**Scientist:** The target is a DNA replication protein, with this sequence: MFSKKITDSDKFLDLPLSTQALYFHLNMHADDDGFVDSTKTIKRMIGASDGDLRILMEQAFILPFESGVIVIKDWRVHNYIPKDRYQKTIYTTEFNRLVLEENKSYTKCIQHGYAD

The starting nanobody, numbered sequentially along its chain, is: DVQLVESGGGLVHPGGSLRLSCAASGRTSSIIAMGWFRQAPGKDREFVAAIYWVGGSTYYADSVQGRFTISRDNDKNSVYLQMNSLKPEDTAVYYCAALVELGPLRRPESWDYWGRGTQVTVSS

Computed backbone of the complex, before any changes:
């Protein structure tokens, strides 16, 4: 279930409607850790533009990885998956680069001078 | 829709430096990353470096890590590749590329737009 703390915020509501739609569809296709590997297919399915993806990145709703997968930054704010149903992501390299903040948002950890 | 123009190539002695530039024009609002690939004669195009437009995260091929630095100027829709400590094996045509759809950055097939290339030659 989506947290209204995120989806009723001015930051989210100020997004173009096509960008908001892309965000919801990305969340519906995420694994239990919030990873999505099908962004191209989802974008085409709903008719979102190339600009919609860039806006989601600019506003930090999604975090991209060099492998082409993304993670939903606020996945843990929206979702709680009980231990008995939880399936760890197959994107373990990307997952190991994440830190969960106190507010349940993901951030990428800094390694070898890389900057976000 | 996106045009990429490289510049800054040339001839340099081993240990020297060059700075490549790439300016993007046209429908640039969709660009999410830019990068550099290179192709030596008789070889496949290989990944050199990439930078995400948002956040500025950078990625390098192992063979150039610590010697090359990619940077961007979002206002000019441009990326730069500072190449230091050049070696003869860095000799290649260097291509600028732009990404508008997410995909593996290290694979040439992921990149949507390409420049015509600029020659870099490192020789005694």
């Amino acid at each position: 279930m989506f947290s209204k703390k995120i989806t009723d915020s001015d930051k989210f509501l100020d997004l173009p409607l096509s960008t908001q739609a892309l965000y919801f569809h990305l969340n519906m296709h995420a694994d239990d850790d919030g990873f999505v590997d099908s962004t191209k297919t989802i974008k085409r399915m709903i008719g979102a533009s190339d600009g919609d993806l860039r806006i989601l990145m600019e506003q930090a709703f999604i975090l991209p990885f060099e492998s082409g997968v993304i993670v939903i930054k606020d996945w843990r704010v929206h979702n709680y998956i009980p231990k008995d149903r939880y399936q760890k992501t197959i994107y373990t390299t990307e997952f190991n680069r994440l830190v969960l903040e106190e507010n349940k948002s993901y951030t990428k950890c800094i390694q070898h001078g890389y900057a976000d | 829709d996106v045009q990429l123009v490289e510049s800054g190539g040339g001839l340099v002695h081993p240990g020297g430096s060059l700075r490549l530039s790439c300016a993007a024009s046209g429908r640039t609002s969709s660009i999410i990353a830019m990068g550099w690939f290179r192709q030596a004669p008789g070889k496949d195009r290989e990944f050199v470096a990439a930078i995400y437009w948002v956040g500025g995260s950078t990625y390098y091929a192992d063979s150039v890590q610590g010697r090359f630095t990619i940077s961007r100027d979002n206002d000019k829709n441009s990326v730069y590749l500072q190449m230091n400590s050049l070696k003869p094996e860095d000799t290649a045509v260097y291509y600028c590329a732009a990404l508008v759809e997410l995909g593996p950055l290290r694979r040439p097939e992921s990149w949507d737009y390409w420049g015509r290339g600029t020659q870099v030659t490192v020789s005694s």

All structures and binding effects are computed predictions, not measurements.

The first variant is Y52R. In the binder's CDR2, Y52 lies against target M57, P64 and F65 and hydrogen-bonds to the F65 backbone. What does arginine do there?

Colleague: It is predicted to destabilize the complex. No reliable pose emerges, but a flexible, charged side chain is probably a poor substitute for a ring on this nonpolar patch.

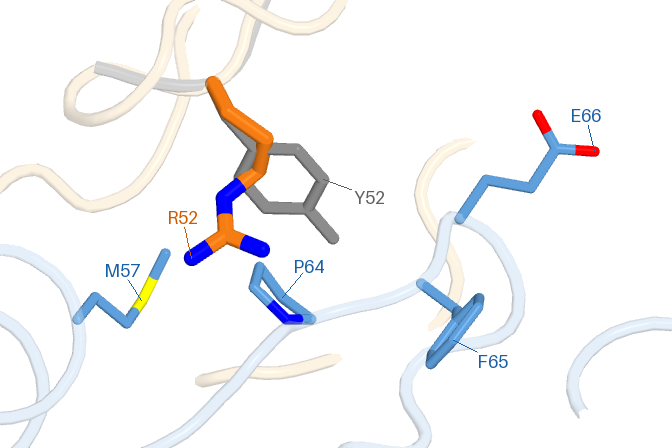
Y52R laid onto the template's pose near target M57, P64 and F65, with the old side chain gray, the new one orange and target residues blue. The close-ups each come from a single predicted structure, whose polar contacts are dashed; the text follows the consensus of the predictions, so the two can differ.

Scientist: Also in CDR2, S57 only grazes target K108. What about S57R?

Colleague: That ranks lower than the template, our best design so far, and its placement is uncertain. Bringing a positive charge near a target lysine may be unfavorable.

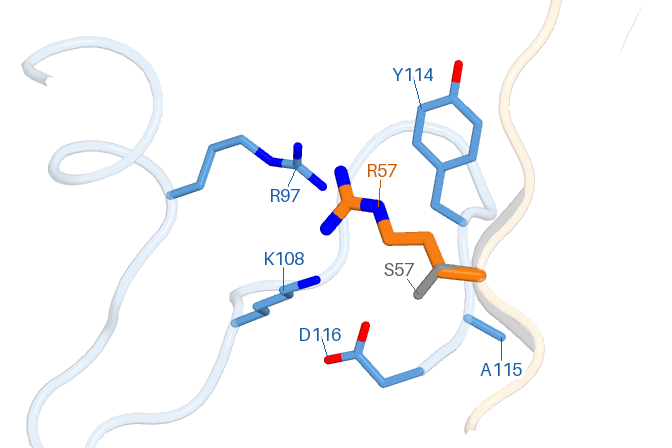
S57R overlaid on the template's pose, with target R97, K108, Y114 and D116.

Scientist: R106 in the binder's CDR3 forms a salt bridge with target E66. How does R106K fare?

Colleague: The change is predicted to be deleterious, with no dependable structure to inspect. Lysine keeps the charge, so arginine's reach or its broader hydrogen-bonding group may matter here.

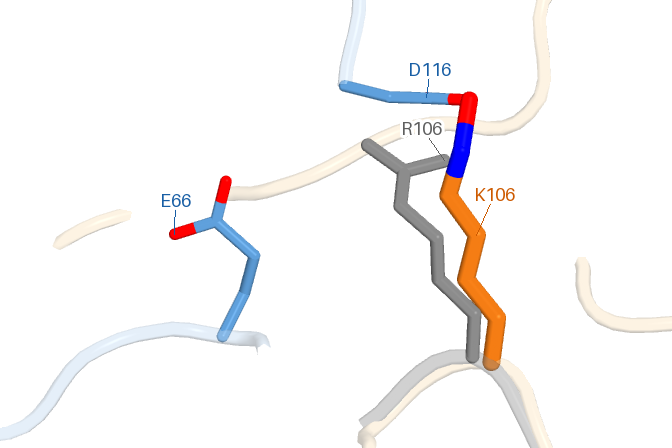
R106K with target E66 and D116.

Scientist: And T58L? This CDR2 threonine has no consistent contact with the target.

Colleague: It ranks lower, and the binding mode becomes unclear. The contacts don't explain why.

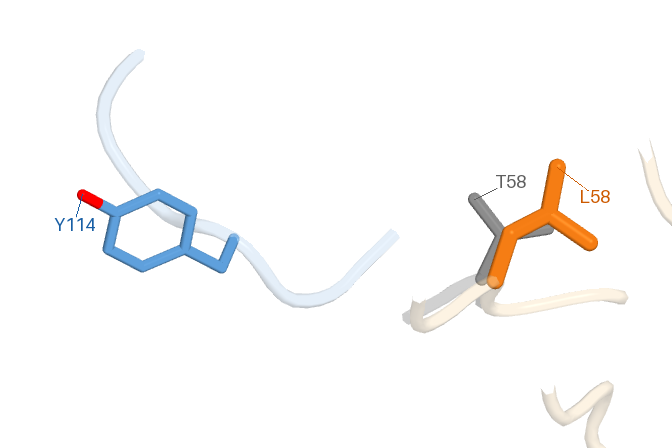
T58L with target Y114.

Scientist: Binder L105, in CDR3, rests against target E66, and their backbones share a hydrogen bond. What happens with L105P?

Colleague: Proline is predicted to destabilize the complex. The pose is unresolved, but proline lacks an amide hydrogen and restricts the backbone, and either could disturb that pairing.

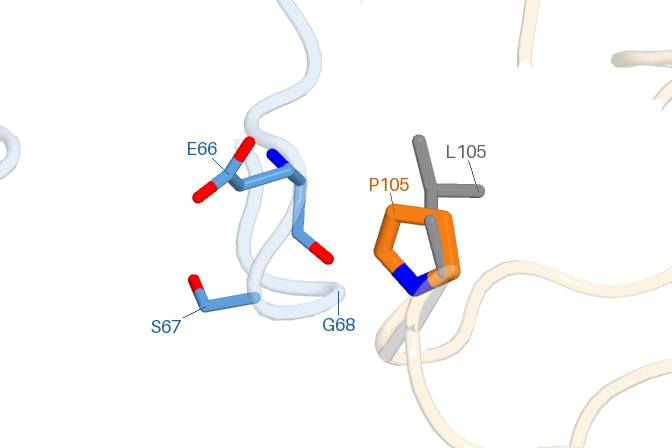
L105P placed on the template's pose beside target E66, S67 and G68.

Scientist: V54I adds one carbon to a CDR2 residue that touches target M57 and E58. How does it compare?

Colleague: It ranks lower, without a trustworthy pose. There may be little spare room against this target helix, even for a conservative change.

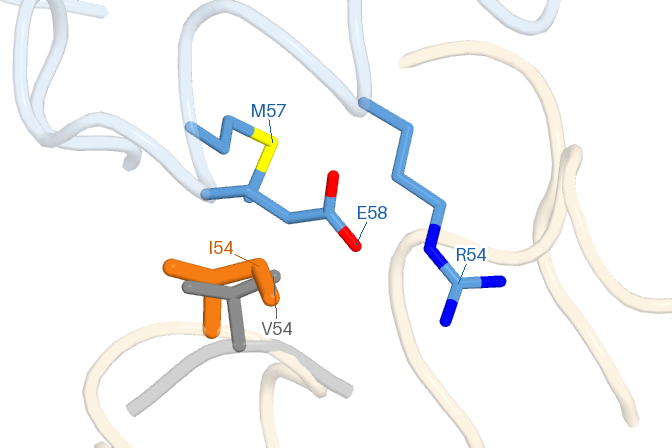
V54I with target R54, M57 and E58.

Scientist: Back to binder Y52, with its ring on target M57, P64 and F65 and its hydrogen bond to F65. What does Y52S do?

Colleague: Serine is predicted to be deleterious, and no clear arrangement emerges. It offers a hydroxyl but is probably too short to cover the patch. Like arginine, it gives up the aromatic ring.

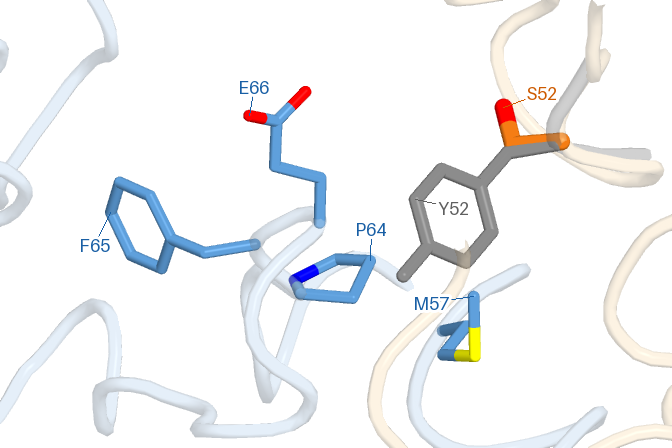
Y52S superimposed on the template's pose near target M57, P64 and F65.

Scientist: And Y52W, replacing the same tyrosine on the same patch?

Colleague: That is predicted to stabilize the complex greatly, and it becomes the template. W52 still contacts target M57, P64 and F65, though the hydrogen bond is gone. Elsewhere, binder S57 now meets target D116, while binder S29 loses its backbone hydrogen bond to target R54 and binder R106 loses its salt bridge to target E66. Taken with arginine and serine, this suggests that a broad aromatic surface matters more at position 52 than the hydroxyl does.

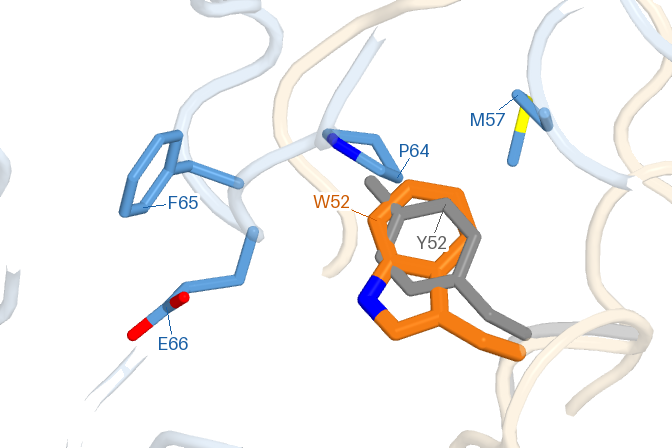
Y52W with target M57, P64, F65 and E66.

Scientist: In this template, CDR3 residue L102 sits against target T39 and L53. What is the prediction for L102K?

Colleague: It ranks far lower and cannot be placed with confidence. Leucine seems to fill a largely nonpolar site, where lysine would have to shed water without a compensating partner for its charge.

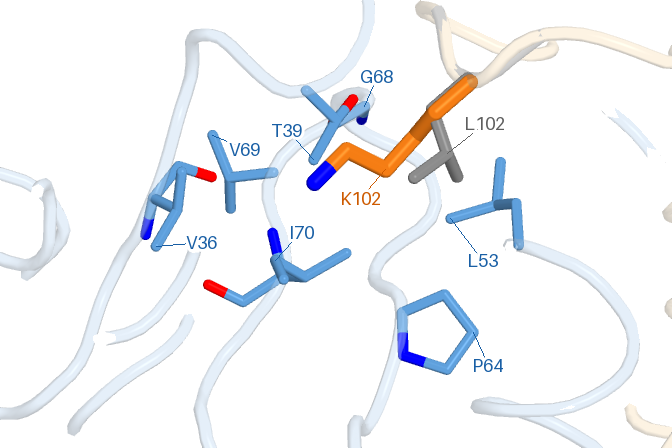
L102K laid onto the template's pose among target T39, L53, P64 and I70.

Scientist: G55 in CDR2 makes no lasting contact with the target. What about G55Y?

Colleague: The variant ranks lower. Y55 hydrogen-bonds to the backbone of target M57 and I62 and lies against M57, L63 and P64. Meanwhile, binder L102 leaves target L53 and touches G68. That shift, or the loss of glycine's backbone freedom, may outweigh the added contacts.

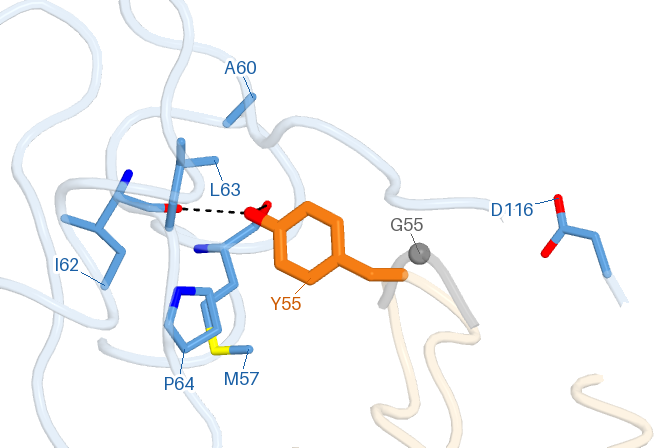
G55Y with target M57, I62, L63 and P64.

Scientist: In CDR1, I31 hydrogen-bonds through its backbone to target R54. How does I31Q do?

Colleague: It is predicted to be deleterious. Q31 keeps that bond, binder S30 gains one to the backbone of target G51, and binder S57 loses touch with target D116. These contacts offer no clear explanation, though isoleucine might help support the loop's shape.

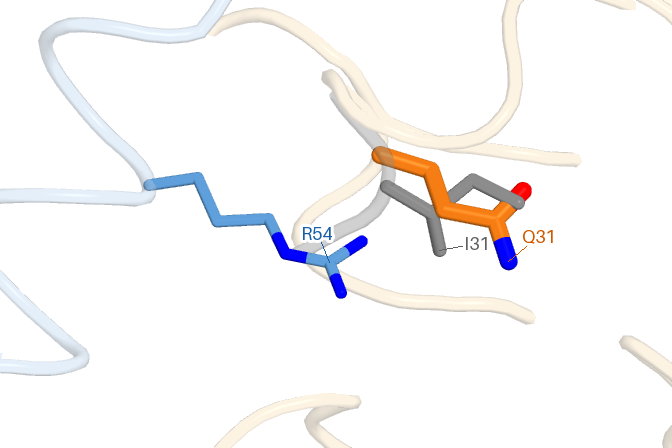
I31Q with target R54.

Scientist: G103 in CDR3 just brushes target E66, S67 and G68. What follows from G103Y?

Colleague: Tyrosine is predicted to destabilize the complex severely, and no convincing pose remains. A large ring may not fit where the binder's loop passes this target turn.

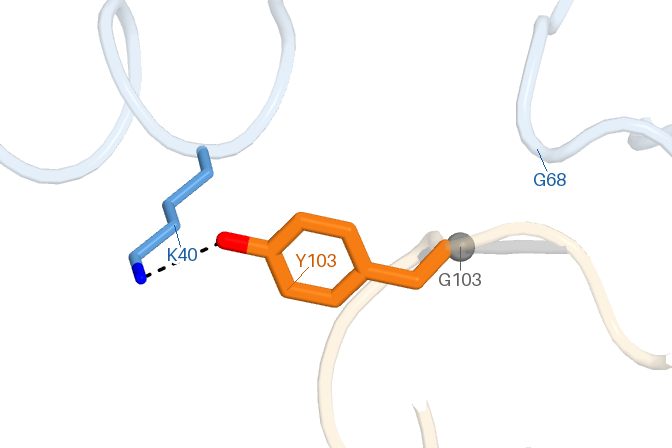
G103Y with target K40 and G68.

Scientist: Binder S30, in CDR1, touches target D50. What about S30Y?

Colleague: That is predicted to be about neutral, so the template stays. Y30 contacts both D50 and G51 on the target, and binder S29 regains its backbone hydrogen bond to target R54. There appears to be room for a ring, but no net benefit from it.

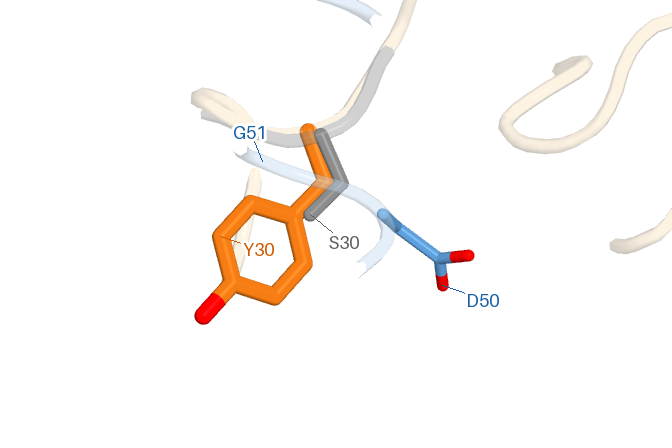
S30Y with target D50 and G51.

Scientist: I32, also in CDR1, nestles against target R54 and M57. How does I32W rank?

Colleague: Far lower. The resulting geometry is uncertain, but tryptophan is much larger than isoleucine and could push the loop away from the target helix.

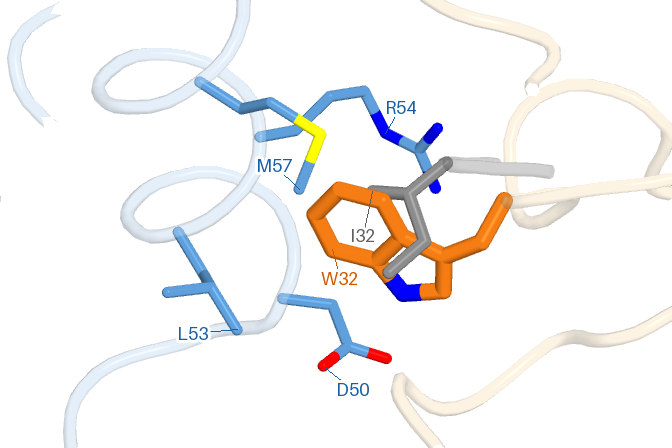
I32W with target D50, L53, R54 and M57.

Scientist: L105R puts a positive charge on the CDR3 residue that leans on target E66 and pairs with its backbone. What happens?

Colleague: It is predicted to be strongly deleterious. There is no reliable pose, so nothing supports a new salt bridge. Arginine, unlike proline, keeps the amide hydrogen, so the two results together suggest that leucine's own shape and nonpolar packing matter too.

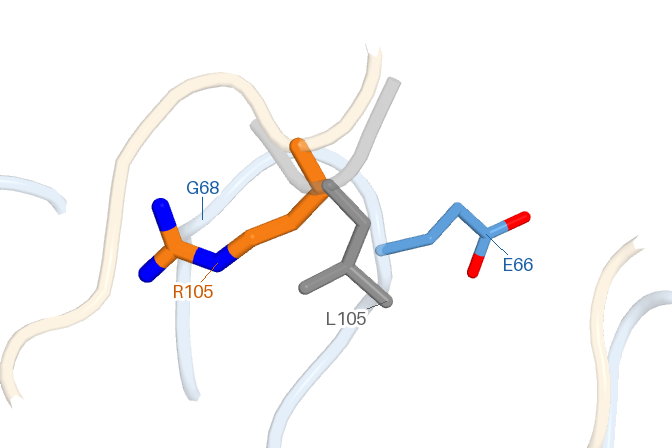
L105R overlaid on the template's pose near target E66 and G68.

Scientist: In the template, CDR1 residue S29 makes only glancing contact with target R54. What does S29F do?

Colleague: Phenylalanine is predicted to be beneficial, and Y52W+S29F becomes the template. F29 settles against target D50 and G51, while binder S57 loses its contact with target D116. Glycine has no side chain, so G51 may leave an open stretch of backbone at the start of the helix for a flat ring to cover.

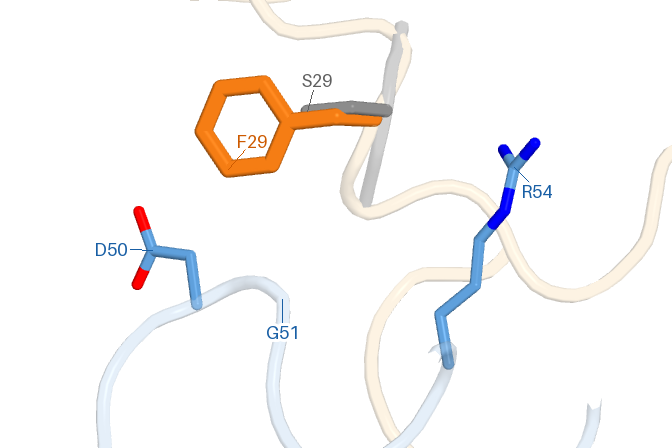
S29F with target D50, G51 and R54.

Scientist: On that template, what about I32F, replacing the binder isoleucine that contacts target R54 and M57?

Colleague: It is predicted to destabilize the complex markedly, leaving the pose in doubt. Both aromatic replacements rank far lower, which suggests a space suited to a smaller, branched side chain.

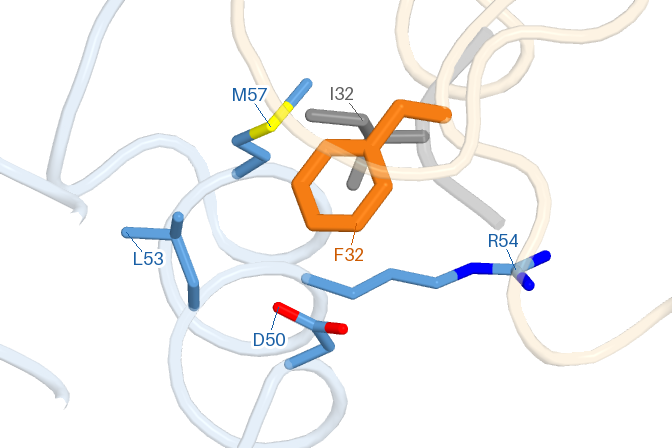
I32F with target D50, L53, R54 and M57.

Scientist: And G103S, where the binder's glycine skims target E66, S67 and G68?

Colleague: Serine ranks lower. It touches the same residues just as lightly, so the contacts don't account for the drop. Since tyrosine is also disfavored, the loop may need a backbone shape or close approach that glycine allows best.

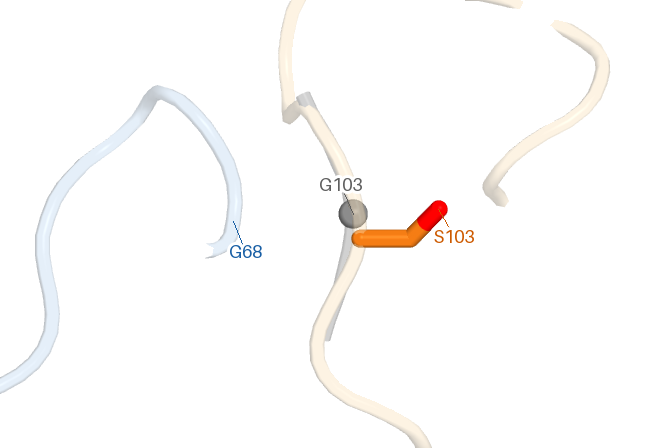
G103S with target G68.

Scientist: Which design ranks highest overall?

Colleague: Y52W+S29F, which ranks far higher than the start and has a confidently predicted interface. Its sequence is: DVQLVESGGGLVHPGGSLRLSCAASGRTFSIIAMGWFRQAPGKDREFVAAIWWVGGSTYYADSVQGRFTISRDNDKNSVYLQMNSLKPEDTAVYYCAALVELGPLRRPESWDYWGRGTQVTVSS

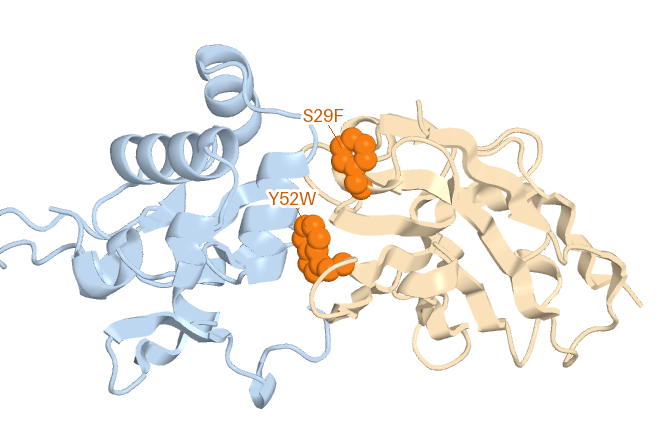
The final complex, with the target pale blue, the binder pale orange and the changed side chains, F29 and W52, as orange spheres.

Scientist: So what does this target want from a binder?

Colleague: The predictions favor aromatic rings at two binder positions: tryptophan at 52, over target M57, P64 and F65, and phenylalanine at 29, over target D50 and G51. Around them, they favor keeping the binder's aliphatic residues: I32 against target R54 and M57, V54 against target M57 and E58, L102 against target T39, L53 and I70, and L105 against target E66.

Polar contacts complete the modelled interface. The backbones of binder T28 and I31 hydrogen-bond to target R54, and that of binder L105 pairs with target E66. In the final design, binder R27, E101 and R106 form salt bridges with target D50, K43 and E66, respectively. Of those three, only position 106 is probed by a variant, and there arginine is preferred to lysine.

The predictions argue against removing the ring at binder position 52, adding bulk at 32 or 54, putting positive charge at 57, 102 or 105, placing proline at 105, and replacing the glycines at 55 and 103. They favor matching each side chain to its site, since added contacts alone, as with tyrosine at 30 or 55, need not improve predicted binding.